The target was the bacterial UPF0303 protein AMIS_41730.

Target sequence: MSDDDLIKKIESDEQRLVFREFDEDTAWELGSLLVRLARESRLPVAIDIRRGQQQLFHAALPGATAENDSWIERKVRVVQRFDASSYLVGRRLAAKGQTLGAELGVDPALFAAHGGAFPVRVTGAGTIGVVTVSGLPQADDHALVVRALETLIS

Starting minibinder sequence: GYTDEEVDAILRLAAELAEKGLAKPEHLVFGLEIFLQKVESERMKKKVEKLILRIEREYDVRM

Predicted starting complex, target first:
């Protein structure tokens, strides 16, 4: 898949994977689904769902470490800053031969434009939160989030 | 700042550490992202970016 084809797919996913409603019960359902999917393949991931600065769900599976929590914070900041998944931002930059640190005074100590964080969007409200997975190669972190969203939203 | 020669030396070391498995590739990516902020030359910034992207492509970078 070309870089352009991948970027278009991610853009399309972000437009269609939109909740009608999102509250604490929805966050529990999404987080629990992510935990179930990750456990089926014994994935060593940390999972985080937040609304603004409020953590609504957090789980660390066997093999996840505090380093994953740091990746989560940095990926979340990308979604909040750019209103796009951390994978989309990173793939757009990579298509230009760039990384996030080359642009606009964004501090790589605080931001990670790498797959795994995805905007939680609600019809009529826009982006209200972020769901994040950390612990796998970035494409797999991203794909796990998308898989869970597709299951829950469909 | 860093001279071009210093940047080249740091990039060769990072590439060697990745190739020999002497550092976790995600640590190299993060360190290179920080290092990139300290590089002033546009030409050398592009070299740093190319190495970051190469490491992400070629190694099992877990984030």
């Amino acid at each position: 898949m070309s870089d352009d084809d991948l970027i278009k797919k991610i853009e399309s996913d972000e437009q269609r994977l939109v909740f009608r409603e999102f509250d604490e019960d929805t966050a529990w359902e999404l987080g629990s689904l992510l935990v179930r999917l990750a456990r089926e393949s014994r994935l060593p991931v940390a999972i985080d769902i937040r609304r603004g600065q409020q953590q609504l769900f957090h789980a660390a599976l066997p093999g996840a470490t505090a380093e994953n929590d740091s990746w989560i914070e940095r990926k979340v900041r990308v979604v909040q800053r750019f209103d796009a998944s951390s994978y989309l931002v990173g793939r757009r930059l990579a298509a230009k031969g760039q990384t996030l640190g080359a642009e606009l005074g964004v501090d790589p100590a605080l931001f990670a434009a790498h797959g795994g964080a995805f905007p939680v969007r609600v019809t009529g409200a826009g982006t209200i939160g972020v769901v994040t997975v950390s612990g796998l190669p970035q494409a797999d972190d991203h794909a796990l989030v998308v898989r869970a969203l597709e299951t829950l939203i469909s | 700042g860093y001279t071009d020669e210093e940047v080249d030396a740091i990039l060769r070391l990072a590439a060697e550490l990745a190739e020999k498995g002497l550092a976790k590739p995600e640590h190299l990516v993060f360190g290179l992202e920080i290092f990139l902020q300290k590089v002033e030359s546009e030409r050398m910034k592009k070299k740093v970016e190319k190495l970051i992207l190469r490491i992400e492509r070629e190694y099992d970078v877990r984030m």

Nothing here was measured; every structure and every effect on binding was predicted.

## Design 1

Binder glutamate 33 was changed to serine and leucine 53 to alanine. Glu33 had formed a salt bridge with target Arg74, hydrogen-bonded to His114 and touched Pro108; Leu53 had rested against target Ala94, Gly97 and Thr99. Engineered into the starting binder, the replacements greatly loosened predicted binding, and no reliable complex emerged. Shortening both side chains may have removed too much contact surface. The starting binder remained the running best.

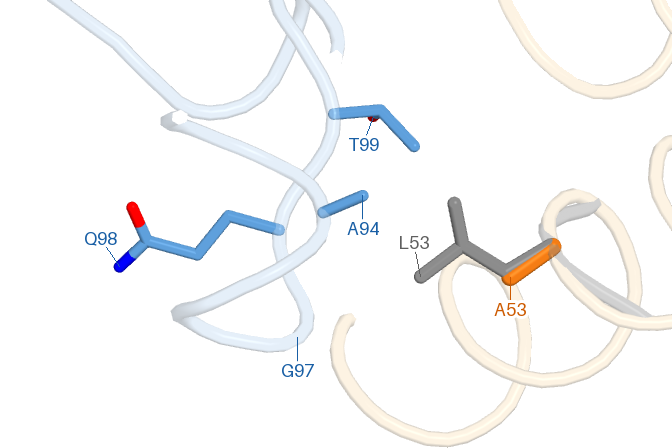
Leucine 53 to alanine, overlaid on the earlier pose, with the old side chain gray, the new one orange, and target Ala94, Gly97, Gln98 and Thr99 blue. Only one of the repeated predictions is pictured each time, with dashes for its possible hydrogen bonds; the description keeps to bonds found in a majority of the models.

## Design 2

Binder isoleucine 34, which lay against target Pro108 and Ala109, was changed to methionine, and leucine 53, beside target Ala94 and Thr99, to glutamate. This binder was a far weaker predicted hit than the running best. Its placement was uncertain, but burying a charge where leucine had packed could have been costly.

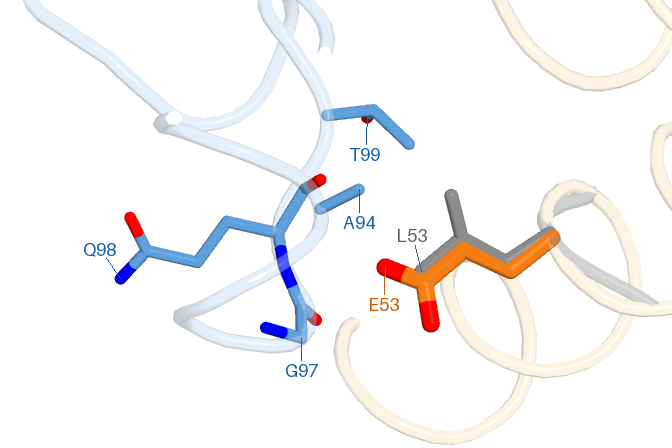
Leucine 53 to glutamate, overlaid on the earlier pose, near target Ala94, Gly97 and Thr99.

## Design 3

Binder leucine 53 was changed to tyrosine and arginine 62 to histidine. Leu53 had covered the patch around target Gly97, while Arg62, in the binder's tail, had touched target Leu136 and Pro137. When modelled, the pair appeared to impair binding severely, leaving no trustworthy arrangement. Tyrosine may have been too bulky, although the histidine could also have contributed.

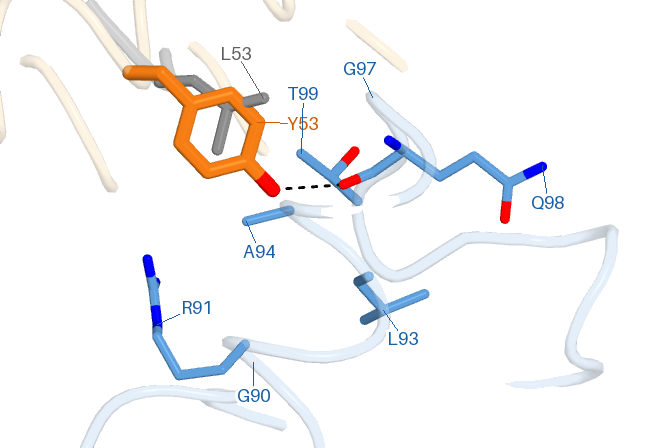
Leucine 53 to tyrosine near target Arg91, Ala94, Gly97 and Thr99.

## Design 4

Binder leucine 36, which touched target Gly101, was changed to glutamine, and glutamate 56 to lysine. Glu56 had made a salt bridge with target Arg91 and a hydrogen bond to His114. With both tried together, binding dropped sharply, per the model. No dependable contacts could be read, but repulsion between lysine and target Arg91 was a plausible cause.

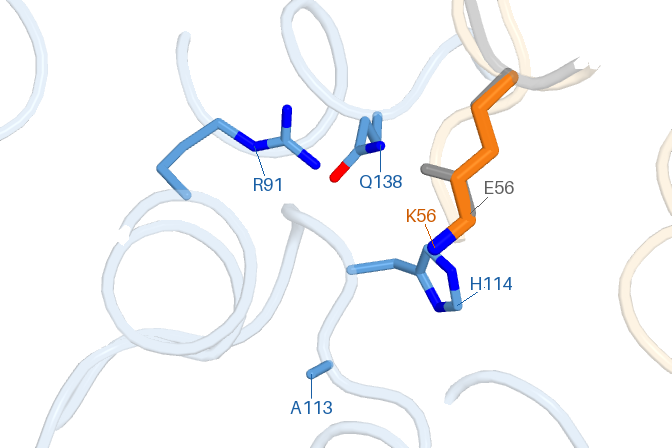
Glutamate 56 to lysine, overlaid on the earlier pose, near target Arg91 and His114.

## Design 5

Binder glutamate 33 was changed to tyrosine and glutamate 56 to arginine. These acids had paired with target Arg74 and Arg91, respectively. The predicted interaction lost much strength against the running best, and the binder found no convincing position. As in design 4, a positive charge facing target Arg91 was suspect, though it was not tested alone.

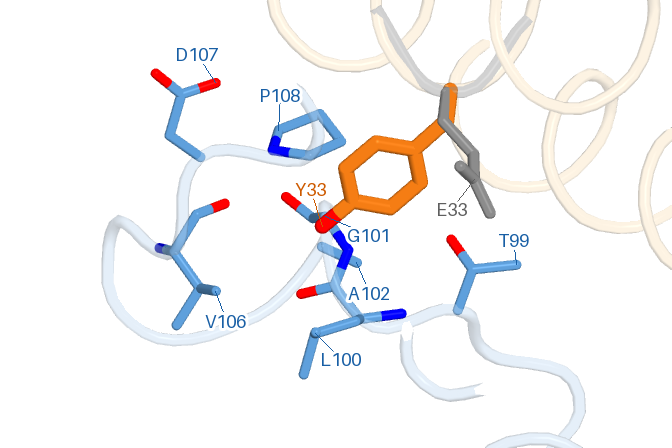
Glutamate 33 to tyrosine, overlaid on the earlier pose, near target Thr99, Gly101 and Pro108.

## Design 6

Binder leucine 17 was changed to methionine and glutamate 33 to leucine. Leu17, in the first helix, had no persistent target contact; Glu33, in the second, had engaged target Arg74, Pro108 and His114. Built into the running best, the replacements tightened predicted binding, and both were carried forward.

Leu33 packed against target Thr99 and Pro108, while Met17 made no lasting contact and binder Leu36 lost its contact with target Gly101. Nonpolar packing may have suited position 33 better than a charge, since a salt bridge must repay the cost of shedding water. An indirect contribution from Met17 remained possible.

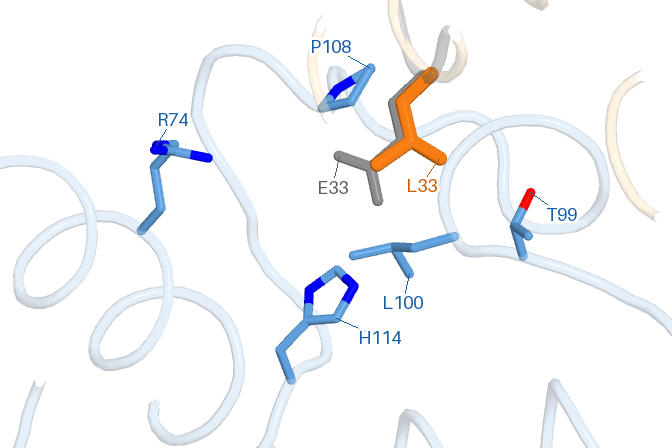
Glutamate 33 to leucine near target Arg74, Thr99, Pro108 and His114.

## Design 7

Binder aspartate 8, in the first helix, was changed to glutamate, and glycine 31, in the second, to alanine. Neither had consistently touched the target. The resulting binder was a stronger predicted hit than the running best and took its place.

Neither new residue made a steady contact, so the interface did not explain the gain. Glutamate and alanine generally favor helices more than aspartate and glycine do, and may have steadied the binder's fold.

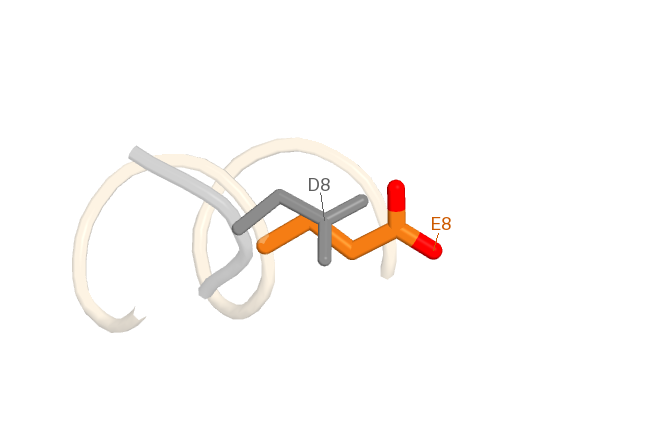
Aspartate 8 to glutamate, with no target residue close enough to draw.

## Design 8

Binder phenylalanine 30, which lay against target Arg74 and Ala109, was changed to tyrosine, and leucine 33, against target Thr99 and Pro108, to serine. In the model, the pair appeared to leave binding about the same, and it was not adopted.

Tyr30 kept the ring's contacts, Ser33 touched only target Pro108, and binder Met63 gained contact with target Gln138. Position 33 apparently tolerated a small polar residue here, which cast suspicion on the alanine at position 53 in design 1.

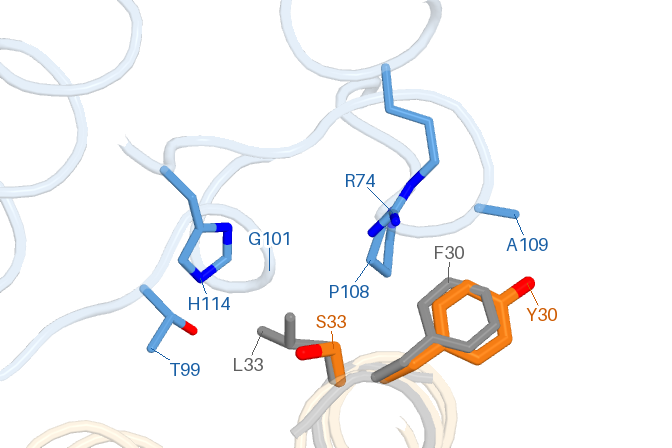
Phenylalanine 30 to tyrosine and leucine 33 to serine near target Arg74, Thr99, Pro108 and Ala109.

## Design 9

Binder phenylalanine 30 was changed to isoleucine and leucine 36 to phenylalanine. In the running best, Phe30 met target Arg74 and Ala109, and Leu36 again touched target Gly101. When these were tried, computed binding fell steeply.

Ile30 touched target Trp71 instead, as did binder Glu26, and Phe36 reached target Gly101 and Ala102. Binder Leu33 lost target Thr99, and binder Glu56 lost its salt bridge. Such scattered changes suggested that the binder had shifted, trading useful contacts for poorer ones.

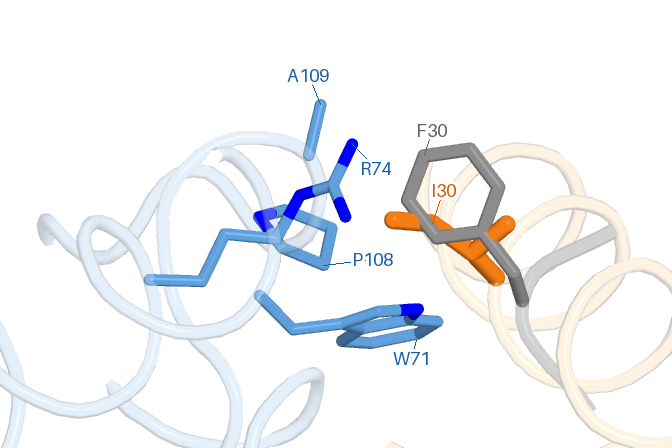
Phenylalanine 30 to isoleucine near target Trp71, Arg74 and Ala109.

## Design 10

In the binder's third helix, glutamate 49 was changed to lysine and glutamate 56 to tyrosine. Glu49 had touched target Gln98 and Thr99, hydrogen-bonding to the latter's side chain and backbone; Glu56 had engaged target Arg91 and His114. The modelled interaction lost a great deal of strength against the running best. No reliable complex remained, perhaps because neither replacement could reproduce a carboxylate's polar contacts.

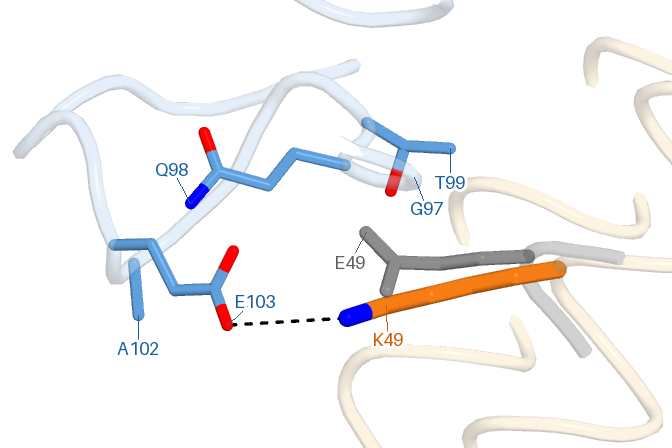
Glutamate 49 to lysine near target Gln98, Thr99 and Glu103.

## Design 11

Binder histidine 27, hydrogen-bonded to target Glu67, was changed to asparagine, and methionine 63 to phenylalanine. Met63 had rested on target Trp71 and His114, its backbone bonding to target Lys75, Ser134, Gly135 and Leu136. Introduced into the running best, the replacements greatly loosened predicted binding and left the binder's position unresolved. Asparagine might have fallen short of target Glu67, or the ring might have fitted poorly; this design could not separate the two.

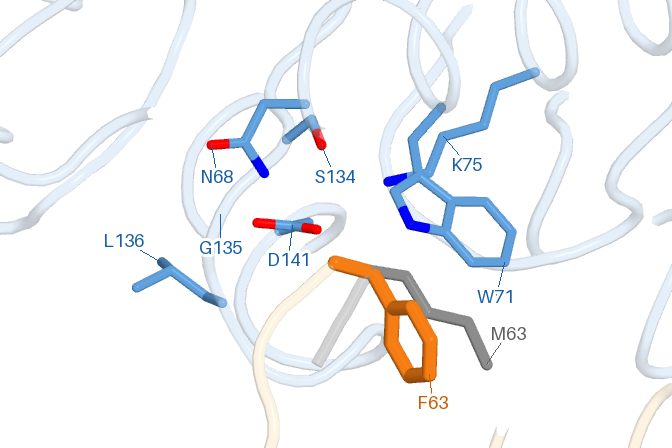
Methionine 63 to phenylalanine near target Trp71, Lys75, Ser134 and Leu136.

## Design 12

Binder leucine 36, beside target Gly101, was changed to isoleucine, and glutamine 37, against target Pro108, to asparagine. This binder was predicted to be a much weaker hit than the running best, with no well-defined complex. Both new residues favor helices less than their predecessors, and asparagine has a shorter reach, so either folding or packing could have suffered.

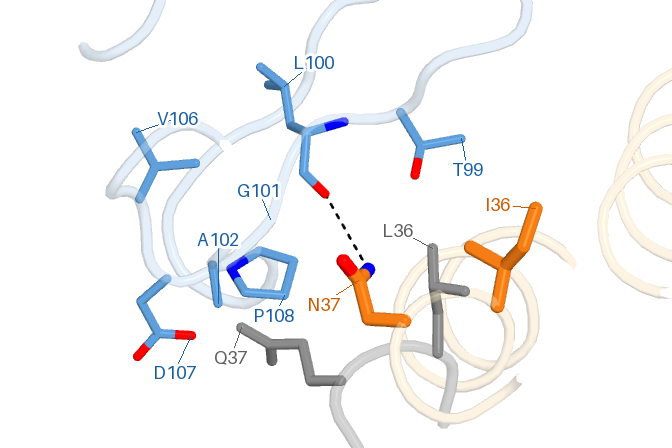
Glutamine 37 to asparagine and leucine 36 to isoleucine near target Gly101, Ala102 and Pro108.

## Design 13

Binder valine 61, which only grazed target Leu136, Pro137 and Gln138, was changed to alanine, and methionine 63, against target Trp71 and His114, to phenylalanine. Modelled together, they appeared to enhance binding, and both entered the running best.

Ala61 remained marginal to the interface. Phe63 kept methionine's contacts, including the backbone hydrogen bonds, and added target Gln138. Binder His27, Phe30 and Arg62 gained packing against target Glu67, Trp71 and Gly135, respectively. The ring may have filled this partly aromatic site better, although Ala61 could have shared the credit. Its acceptance here pointed to the loss of binder His27 as the likelier problem in design 11.

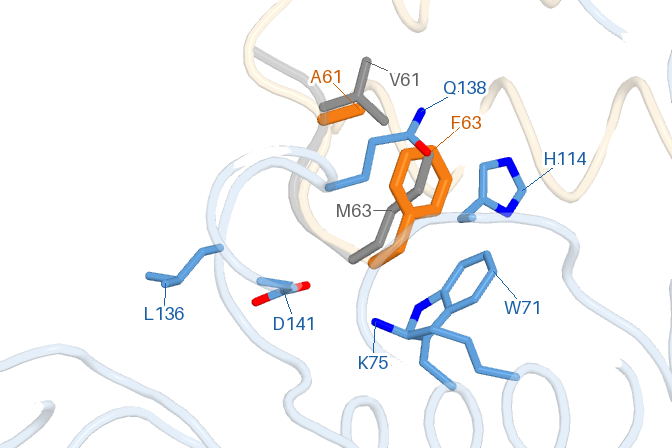
Methionine 63 to phenylalanine and valine 61 to alanine near target Trp71, His114, Leu136 and Gln138.

## Design 14

Binder phenylalanine 30, against target Trp71, Arg74 and Ala109, was changed to aspartate, and glutamate 56, partner of target Arg91 and His114, to lysine. With this pair tried, predicted binding dropped heavily.

Asp30 touched target Trp71 and formed a salt bridge with Arg74. Lys56 hydrogen-bonded to target His114 and the Ala113 backbone, but the Arg91 bridge was gone. Binder Leu33 and Ile34 lost target Pro108, and Ile34 also lost Ala109. The new polar contacts apparently could not compensate for the lost packing and reversed charge.

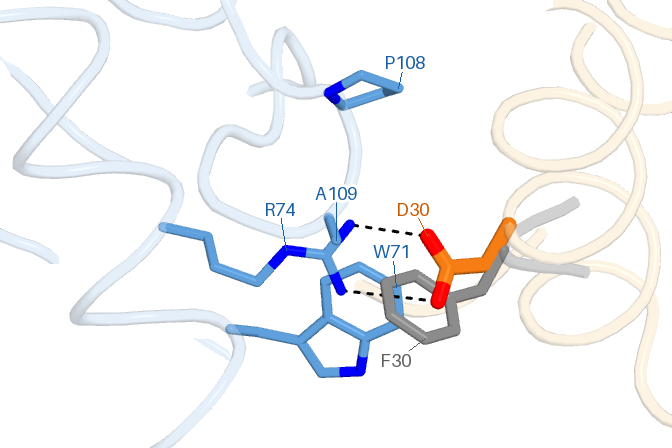
Phenylalanine 30 to aspartate near target Trp71, Arg74, Pro108 and Ala109.

## Design 15

Binder leucine 36, now only brushing target Thr99, was changed to lysine, and isoleucine 52, packed against that threonine, to glutamate. The variant's computed interaction lost much of the strength of the running best.

Lys36 still only brushed the threonine, and Glu52 made no persistent contact. Binder Leu33 and Glu49 also let go of target Thr99, suggesting that the added charges had disturbed the whole cluster around it.

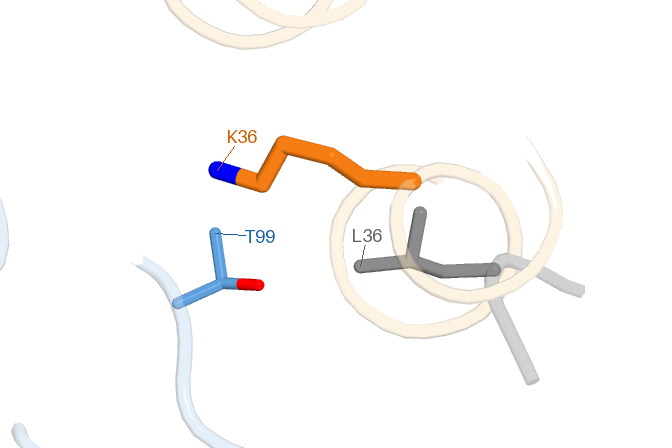
Leucine 36 to lysine near target Thr99.

## Design 16

Binder isoleucine 52, against target Thr99, was changed to tyrosine, as was alanine 61, which skimmed target Leu136, Pro137 and Gln138. Engineered into the running best, the replacements severely loosened predicted binding. Either ring might have crowded the interface, but there was no reliable complex to show it.

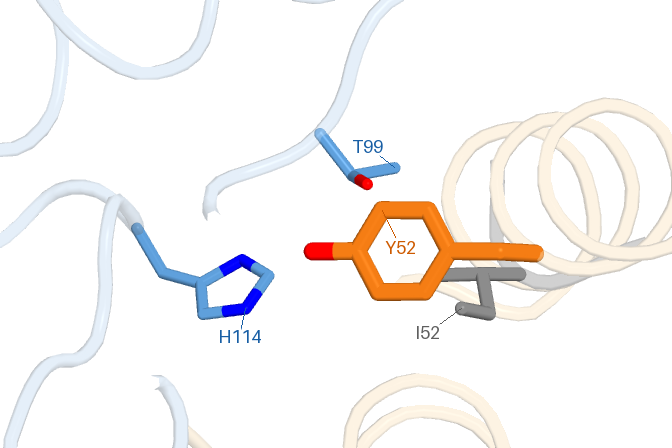
Isoleucine 52 to tyrosine near target Thr99 and His114.

## Design 17

Binder isoleucine 34, against target Pro108 and Ala109, was changed to methionine, and arginine 62, against target Gly135, Leu136 and Pro137, to histidine. This binder was a weaker predicted hit than the running best and was set aside.

Both residues kept their partners, and His62 added a hydrogen bond to the target Gly135 backbone, so the contacts did not explain the decline. It was milder than in designs 2 and 3, where each replacement had accompanied a change at binder Leu53, again implicating that leucine.

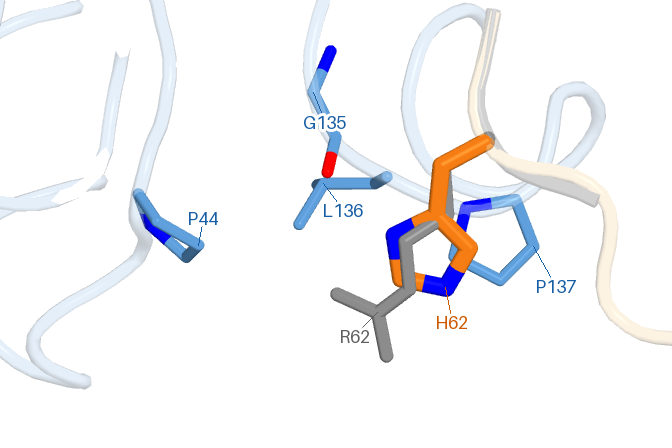
Arginine 62 to histidine near target Pro44, Gly135, Leu136 and Pro137.

## What the predictions favored

Design 13 was the best overall, with far better predicted binding than the start. It carried aspartate 8 to glutamate, leucine 17 to methionine, glycine 31 to alanine, glutamate 33 to leucine, valine 61 to alanine and methionine 63 to phenylalanine.

Final sequence: GYTDEEVEAILRLAAEMAEKGLAKPEHLVFALLIFLQKVESERMKKKVEKLILRIEREYDARF

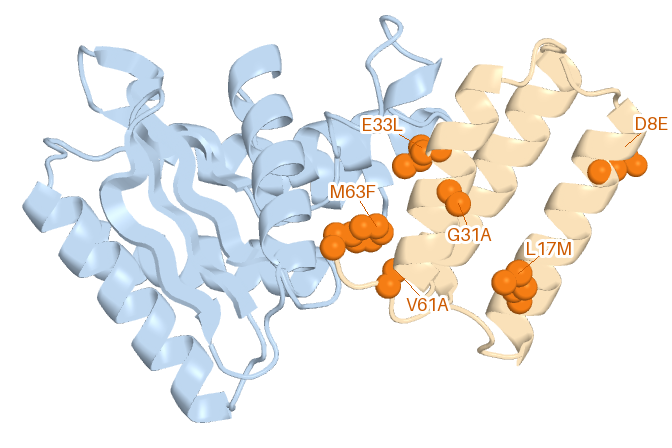
The final complex, with the target pale blue, the binder pale orange and side chains that differ from the start as orange spheres.

Because replacements came in pairs, the preference at each position was an inference. In the binder's second helix, the predictions favored His27 for hydrogen bonding to target Glu67, an aromatic ring at position 30 against target Arg74 and Ala109, and Leu33, Ile34 and Gln37 around target Pro108. Position 33 needed no salt bridge. In the third helix, they favored aliphatic Ile52 and Leu53 around target Thr99, flanked by two acids: Glu49 bonding to that threonine and Glu56 to target Arg91 and His114. In the tail, they favored Arg62 along target Leu136 and Pro137, and a large nonpolar residue at position 63 against target Trp71 and His114, with its backbone hydrogen bonds intact.

Helix-favoring residues outside the interface also appeared useful. The predictions disfavored binders with a positive charge at position 49 or 56, no ring at position 30, a charged or bulky aromatic residue at position 52 or 53, or an alanine at position 53. Every design that replaced binder Leu36 also fared poorly, despite its light contact with the target.